# Minibinder variants against a Pseudomonadota response regulatory domain-containing protein

The target was a response regulatory domain-containing protein from Pseudomonadota.

Target sequence: MVRNILLIDDSRTELLHMCKFLWRSGYRVRTAQNADEAMQELGKLLPDLILMDVVMPGTNGFSLTRNLARHPQYGKVPVFICSSKNLESDRAWGLRQGALDYFTKPVDTQLLLARIQSLA

Starting binder sequence: GPSFLRSFDREEIETDPATLREAKRLLRRVFEEYLDEVGASPAIRKNIDSLVSRLEEDDDYMSADALEEIWDDGVALVERLQREEAAAQ

Structure prediction before any mutation:
């Protein structure tokens, strides 16, 4: 059962919109705008789910996804990618890096919520 | 079919960054030859270019098996997209 979500996205506007939606849906949400902040938040409390934007200045979100998936502690946390990169090959690459699912922006929040609820 | 990596030492691919870069360059060339051979549309070429670009940007270690999987997955993607384009006509 997902309760705590970490959002990783450099866009404050995107973070505010998604955070508001998830809070109204009953989730506790923390945010990070880059890899360093994400690692700090992970060290404080392990989330039940990570929502990862792969388009961030200074951070390759695909590489961050892979590094998290291989991490001895954090690799158990499912990652959903949320990205403006919308080619089927971009989706395939994200899943190859270890993401559990891939959502193109603008994110269908109804579909995202259903997918989160499908996690045991 | 025969591996596009036949001329490479497979252990060296995983351990030597220059050899891995050469193998990635070869993978791009064989994809481009394949796309020409099957007459791939611009949309399909864009998908494969994105795939290969992600691979070329990746600075991680990679086995010969992983490169072969990427080739197989790319061919499967092209075949599926071509079927979808044909069905839409």
């Amino acid at each position: 059962m997902v309760r705590n979500i970490l959002l990783i996205d450099d866009s404050r506007t995107e973070l505010l919109h998604m955070c508001k939606f998830l809070w109204r849906s009953g989730y506790r949400v923390r945010t990070a705008q880059n890899a360093d902040e994400a690692m700090q938040e992970l060290g404080k409390l392990l989330p039940d789910l990570i929502l990862m934007d792969v388009v961030m200045p200074g951070t390759n979100g695909f590489s961050l996804t892979r590094n998290l998936a291989r991490h001895p502690q954090y690799g158990k946390v499912p990652v959903f990618i949320c990205s403006s990169k919308n080619l089927e090959s971009d989706r395939a690459w994200g899943l190859r890096q270890g993401a559990l699912d891939y959502f193109t922006k603008p994110v269908d929040t109804q579909l995202l919520l259903a997918r989160i609820q499908s996690l045991a | 079919g025969p591996s596009f990596l036949r001329s490479f030492d497979r252990e060296e691919i995983e351990t030597d960054p220059a050899t891995l870069r050469e193998a990635k360059r070869l993978l791009r060339r064989v994809f481009e030859e394949y796309l020409d051979e099957v007459g791939a549309s611009p949309a399909i070429r864009k998908n494969i270019d994105s795939l290969v670009s992600r691979l070329e940007e990746d600075d991680d270690y990679m086995s010969a098996d992983a490169l072969e999987e990427i080739w197989d997955d790319g061919v499967a993607l092209v075949e599926r997209l071509q079927r979808e384009e044909a069905a839409a006509q």

All structures and binding effects were predicted by computation, and none was measured.

## Trial 1: S50Q

The mutation S50Q lengthened a small polar side chain on binder helix 3, where the serine had hydrogen-bonded to target D90. The predicted effect was strongly unfavorable for binding, and the starting design remained the parent sequence.

Q50 lay against target L87 and made no hydrogen bond to D90. Binder E84 no longer sat near the like charge of target E88, but any relief from this was evidently too small to compensate. Glutamine was probably too long to place its polar end where the serine hydroxyl had met the carboxylate.

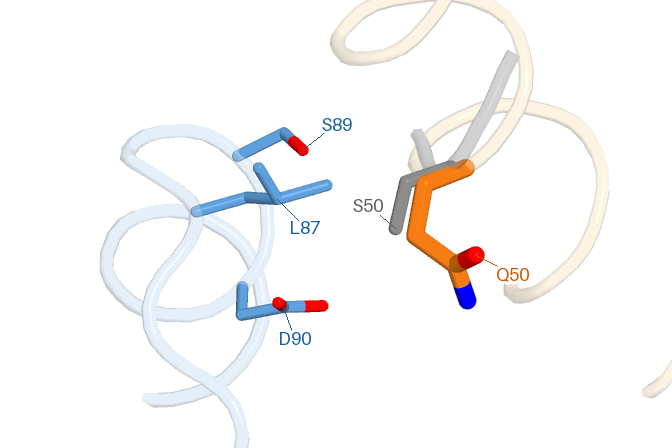
Close-up of S50Q, with the old side chain in gray, the new one in orange, and target L87, S89 and D90 in blue. Throughout, dashed lines are the polar contacts of just the one model drawn; the text follows the consensus of the predictions, so the two can differ.

## Trial 2: N47S, L51T, D60E

This trial combined N47S, L51T and D60E. On helix 3, N47 had hydrogen-bonded to the backbone of target E88 and S89 and to the S89 side chain, while L51 had rested on target W93. Binder loop residue D60 had formed salt bridges with target R66 and R70.

The variant was predicted to bind far worse than the parent sequence and was dropped. It could not be placed reliably on the target, so its contacts were unknown. Serine may have fallen short of the backbone, threonine offered less nonpolar surface, and glutamate may have shifted the charge, but these effects could not be separated.

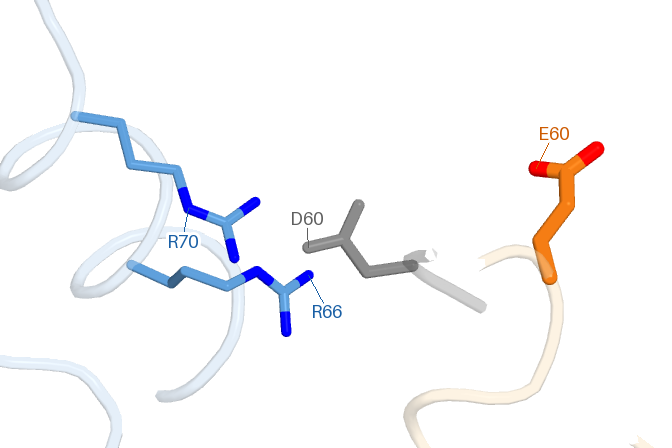
D60E beside target R66 and R70, with the variant overlaid on the pose of the parent sequence.

## Trial 3: M62Y

M62Y put an aromatic ring in the binder loop between helices 3 and 4, where methionine had made no consistent contact with the target. As I read the prediction, M62Y was a large gain for binding, and the variant became the parent sequence.

Y62 only grazed target W93, and binder E84 was no longer close to target E88. These small changes did not explain the size of the gain. The stiffer side chain might have steadied the loop, although this was conjecture.

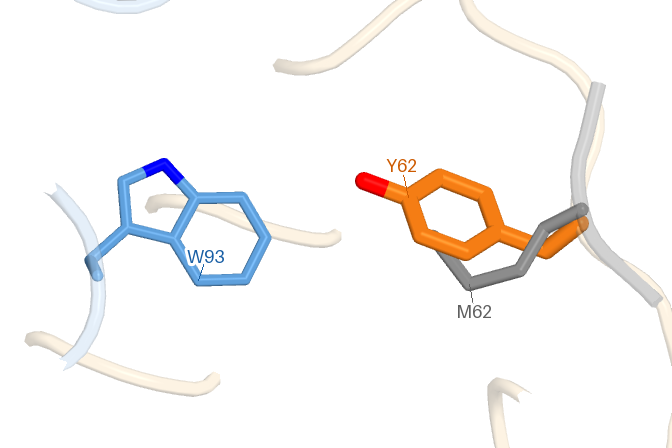
M62Y shown with target W93.

## Trial 4: L77S

L77S replaced a helix 4 leucine that had sat against target S89. The variant was predicted to lose much of its affinity for the target, so leucine stayed.

No dependable bound arrangement emerged. Serine is smaller and more polar than leucine, and it probably left a gap over target S89 or weakened the packing between the binder's own helices.

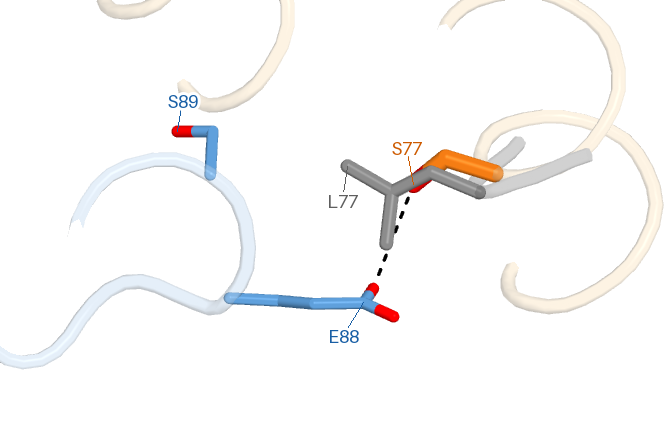
L77S shown with target E88 and S89.

## Trial 5: E69D

E69D shortened a helix 4 side chain that had formed a salt bridge with target R96. In the model, the mutation left the binder about as potent at binding as the parent sequence, and it was not carried forward.

D69 made only marginal contact with R96. The bridge therefore appeared dispensable, perhaps because binder D73 also paired with that arginine.

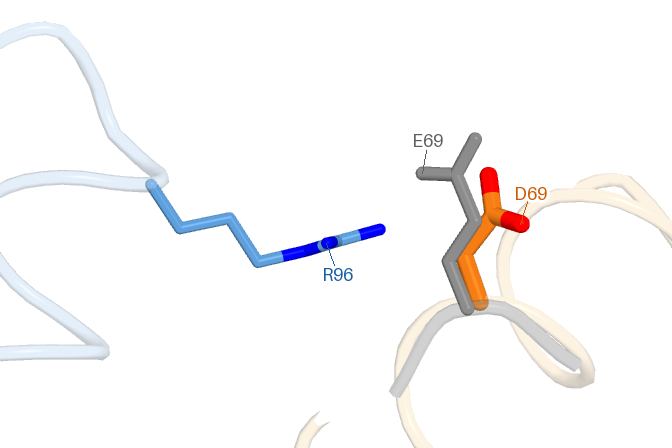
E69D shown with target R96.

## Trial 6: N47T, L51V, R54D

N47T, L51V and R54D all fell on helix 3. N47 had hydrogen-bonded to target E88 and S89 and touched L87, and L51 had contacted target W93. R54 had lain against target F62 and W93, forming a salt bridge with D90 while sitting near the positive charge of K85.

Computed binding strength seemed far lower than for the parent sequence, which was retained. The variant had no trustworthy placement on the target. Threonine and valine branch close to the backbone and suit helices only modestly, and aspartate may have been repelled by target D90. Any of these could have contributed.

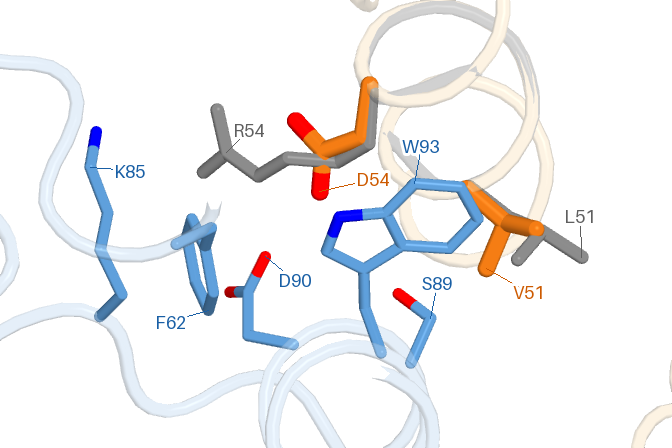
R54D and L51V among target F62, K85, S89, D90 and W93, with the variant overlaid on the pose of the parent sequence.

## Trial 7: S50H, L51I, D60W

S50H, L51I and D60W changed the serine bonded to target D90, the leucine against target W93, and the aspartate paired with target R66 and R70. Their joint predicted effect was strongly unfavorable for binding, and none was kept.

The modelled complex was too uncertain to yield contacts. Histidine may have been too bulky at position 50, as glutamine had seemed to be, and tryptophan could not form the aspartate's salt bridges. The share due to each mutation remained unresolved.

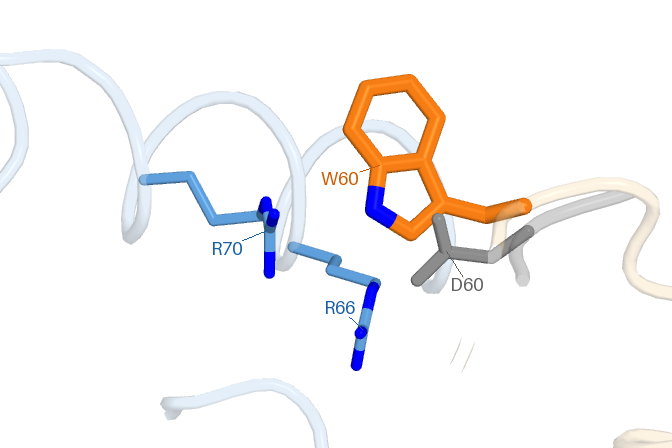
D60W shown with target R66 and R70.

## Trial 8: R54N

R54N substituted a short, neutral amide for the arginine that had contacted target F62 and W93, paired with D90 and lain near K85. The variant was predicted to bind better, and it became the parent sequence.

N54 kept both aromatic contacts and hydrogen-bonded to D90, while binder Y62 and I70 now settled against target W93. Removing the positive charge near K85 probably helped, and the smaller side chain may have let the binder close more snugly around the tryptophan.

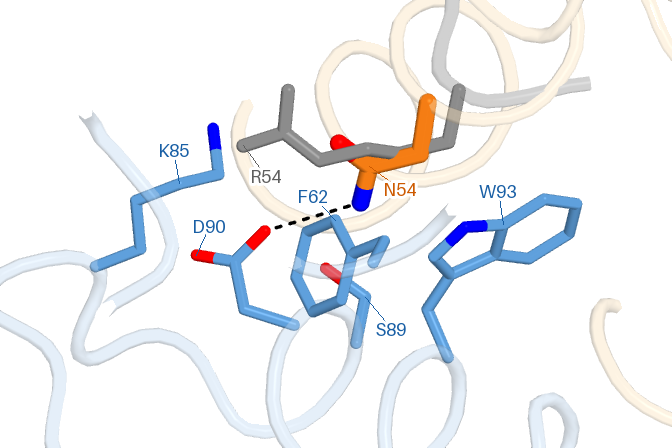
R54N shown with target F62, K85, S89, D90 and W93.

## Trial 9: N47H

N47H placed an imidazole ring where asparagine had hydrogen-bonded to the backbone of target E88 and S89 and to the S89 side chain. I took the computed result as a large loss for binding, and N47 stayed.

H47 pressed against target L87, E88 and S89, but only the hydrogen bond from its own backbone to S89 survived. Binder K46 also lost contact with target L87. Surface contact apparently could not replace the directional bonds of the amide.

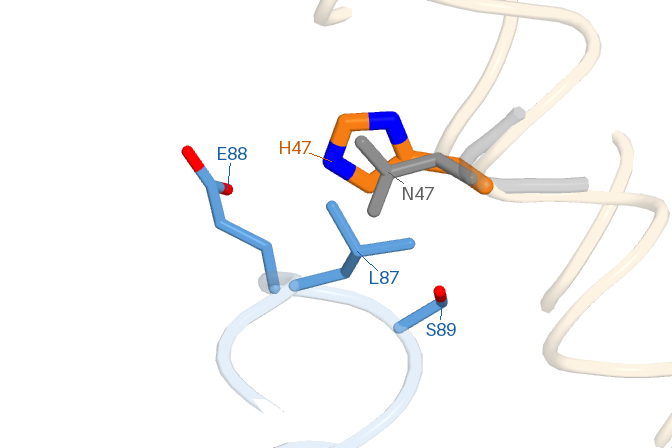
N47H shown with target L87, E88 and S89.

## Trial 10: Y61R, A66E, E79R

Y61R changed the binder loop, and A66E and E79R changed helix 4. Neither Y61 nor E79 had contacted the target consistently, and A66 had only brushed target R96. The variant was predicted to gain affinity, and all three mutations entered the parent sequence.

Binder E66 formed salt bridges with target R66 and R70, and its backbone hydrogen-bonded to target R96. The backbone of binder R61 bonded to target R66, which binder Y62 now also touched. R79 made no lasting contact. An added acid beside these arginines was a plausible benefit, but the trial could not assign the gain to any one mutation.

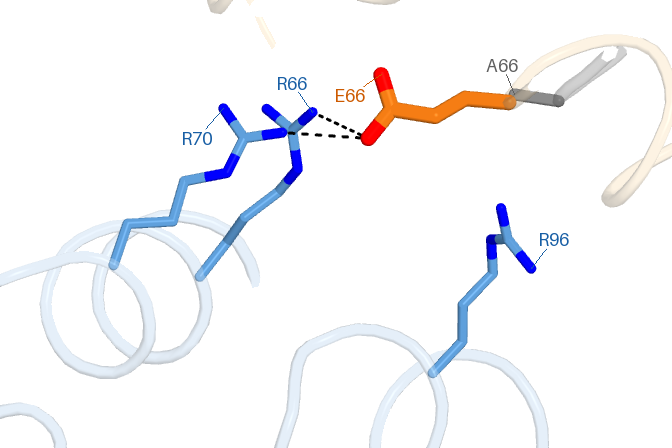
Binder A66E shown with target R66, R70 and R96.

## Trial 11: N47Q, L51Q, E57S

N47Q, L51Q and E57S were made together on helix 3. N47 had hydrogen-bonded to target E88 and S89, L51 had rested on target W93, and E57 had skimmed target N60. The prediction suggested a less potent binder than the parent sequence, and the set was discarded.

Q47 preserved the hydrogen bonds and touched target L87, and Q51 still lay against W93. S57 hydrogen-bonded to target N60, as did binder Y62 to target Q97. The contacts thus did not explain the decline. Possible costs were burying a polar amide against the tryptophan and holding a longer side chain still at position 47.

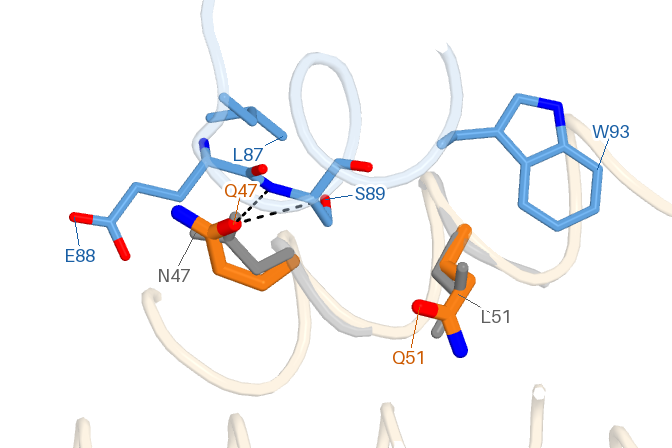
N47Q and L51Q shown with target L87, E88, S89 and W93.

## Trial 12: Y62S, E66D, L81G

Y62S, E66D and L81G each shortened a binder side chain. Y62 had lain against target R66 and W93, E66 had paired with target R66 and R70 and bonded through its backbone to R96, and L81 had lightly touched target E88.

Predicted binding strength appeared far lower than for the parent sequence, which stood. S62 and G81 had no stable target contacts, and D66 only grazed target R96. Binder N54 lost target F62, and binder R61 lost its bond to target R66. New contacts from binder E57 to target N60 and from binder D58 to target W93 did not compensate. Given trial 3, losing the tyrosine was a likely cause, though glycine could also have loosened helix 4.

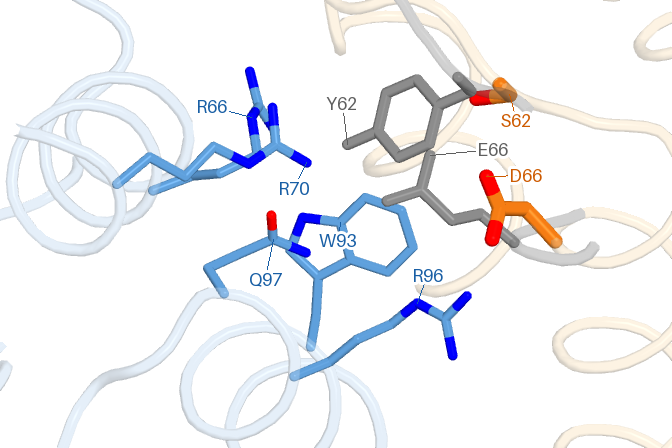
E66D and Y62S shown with target R66, R70, W93, R96 and Q97.

## Trial 13: E66N

E66N removed the charge from the binder residue that had bridged target R66 and R70 and made a backbone hydrogen bond to R96. The predicted effect was roughly neutral for binding, and the parent sequence kept E66.

N66 scarcely reached target R96. Binder R61 and Y62 lost their contacts with target R66, and binder D73 lost its bridge to R96, but binder D59 gained a salt bridge with target R66. That substitute pairing may have offset the losses. The E66 salt bridges appeared nonessential, which cautioned against crediting them with the gain in trial 10.

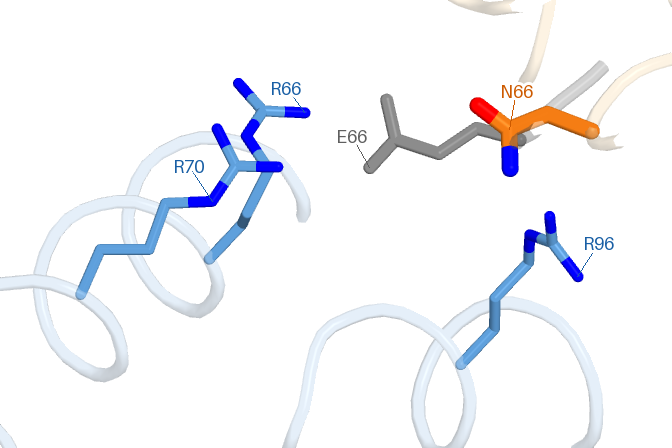
Binder E66N shown with target R66, R70 and R96.

## Trial 14: N54H

N54H introduced a ring in place of the asparagine that had touched target F62 and W93 and hydrogen-bonded to D90. The modelled interface bound about as well as before, and N54 was retained.

H54 preserved those interactions and added contact with target K85. Histidine, like asparagine, is mostly uncharged and can donate a hydrogen bond, which probably explained why either served at this position.

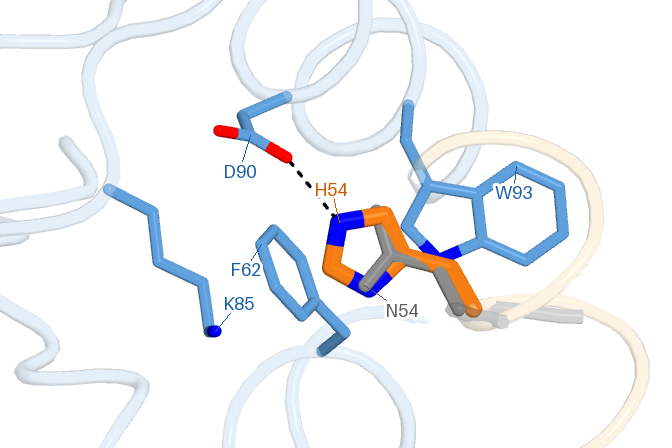
N54H shown with target F62, K85, D90 and W93.

## Trial 15: L81K

L81K added a positive charge on helix 4, where leucine had made glancing contact with target E88. By my reading of the prediction, this was a non-event for binding, and the parent sequence was unchanged.

K81 formed a salt bridge with E88. Binder R80 already paired with that glutamate, and a further bridge may have done little more than repay the cost of displacing water and ordering the lysine.

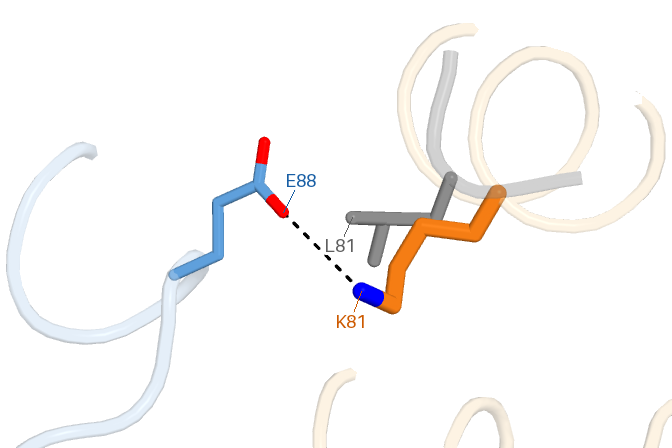
L81K shown with target E88.

## Trial 16: L51P, D60P, Y62R

L51P altered helix 3, and D60P and Y62R altered the following loop. L51 had contacted target W93, D60 had paired with target R66 and R70, and Y62 had rested against target R66 and W93. The variant was predicted to lose a great deal of affinity and was set aside.

No reliable binding mode was found. Proline lacks a backbone NH and probably disrupted helix 3, while at position 60 it removed an acid. Binder R62 may also have been repelled by target R66. The individual effects could not be distinguished.

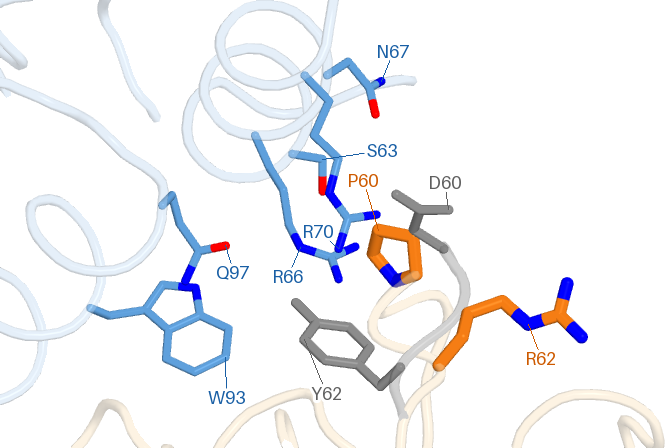
Y62R and D60P near target R66, R70, W93 and Q97, with the variant overlaid on the pose of the parent sequence.

## Final design and the target's preferences

The best design carried R54N, Y61R, M62Y, A66E and E79R. It was predicted to bind far better than the starting design, and its interface was modelled with confidence.

Final binder sequence: GPSFLRSFDREEIETDPATLREAKRLLRRVFEEYLDEVGASPAIRKNIDSLVSNLEEDDDRYSADELEEIWDDGVALVRRLQREEAAAQ

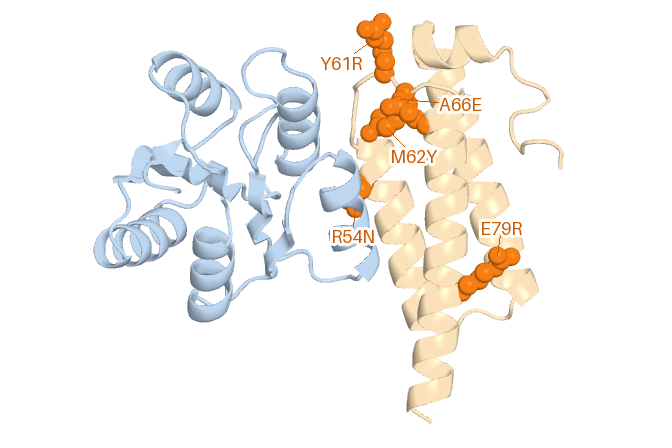
The whole final complex, with the target in pale blue, the binder in pale orange, and side chains that differ from the start as orange spheres.

Along target E88, S89 and D90, the predictions favored precisely sized side chains: asparagine at binder position 47 to bond with the backbone, serine at 50 to meet D90, and leucine at 77 to cover S89. Single mutations at each caused large predicted losses.

Around target F62 and W93, they favored tyrosine at binder position 62 and a neutral hydrogen-bond donor, asparagine or histidine, over arginine at 54. Leucine remained the safest choice at 51, although it was only ever changed alongside other residues.

Target R66, R70 and R96 were met by binder acids. Aspartate at 60 looked worth keeping, again on evidence from combined mutations, whereas salt bridges from 66 or 69 could be lost, or one added at 81, with little predicted effect. Overall, the predictions argued against a ring at 47, extra bulk at 50, a small polar residue at 77 and, less certainly, an acid at 54 or helix-breaking residues in the contact helices.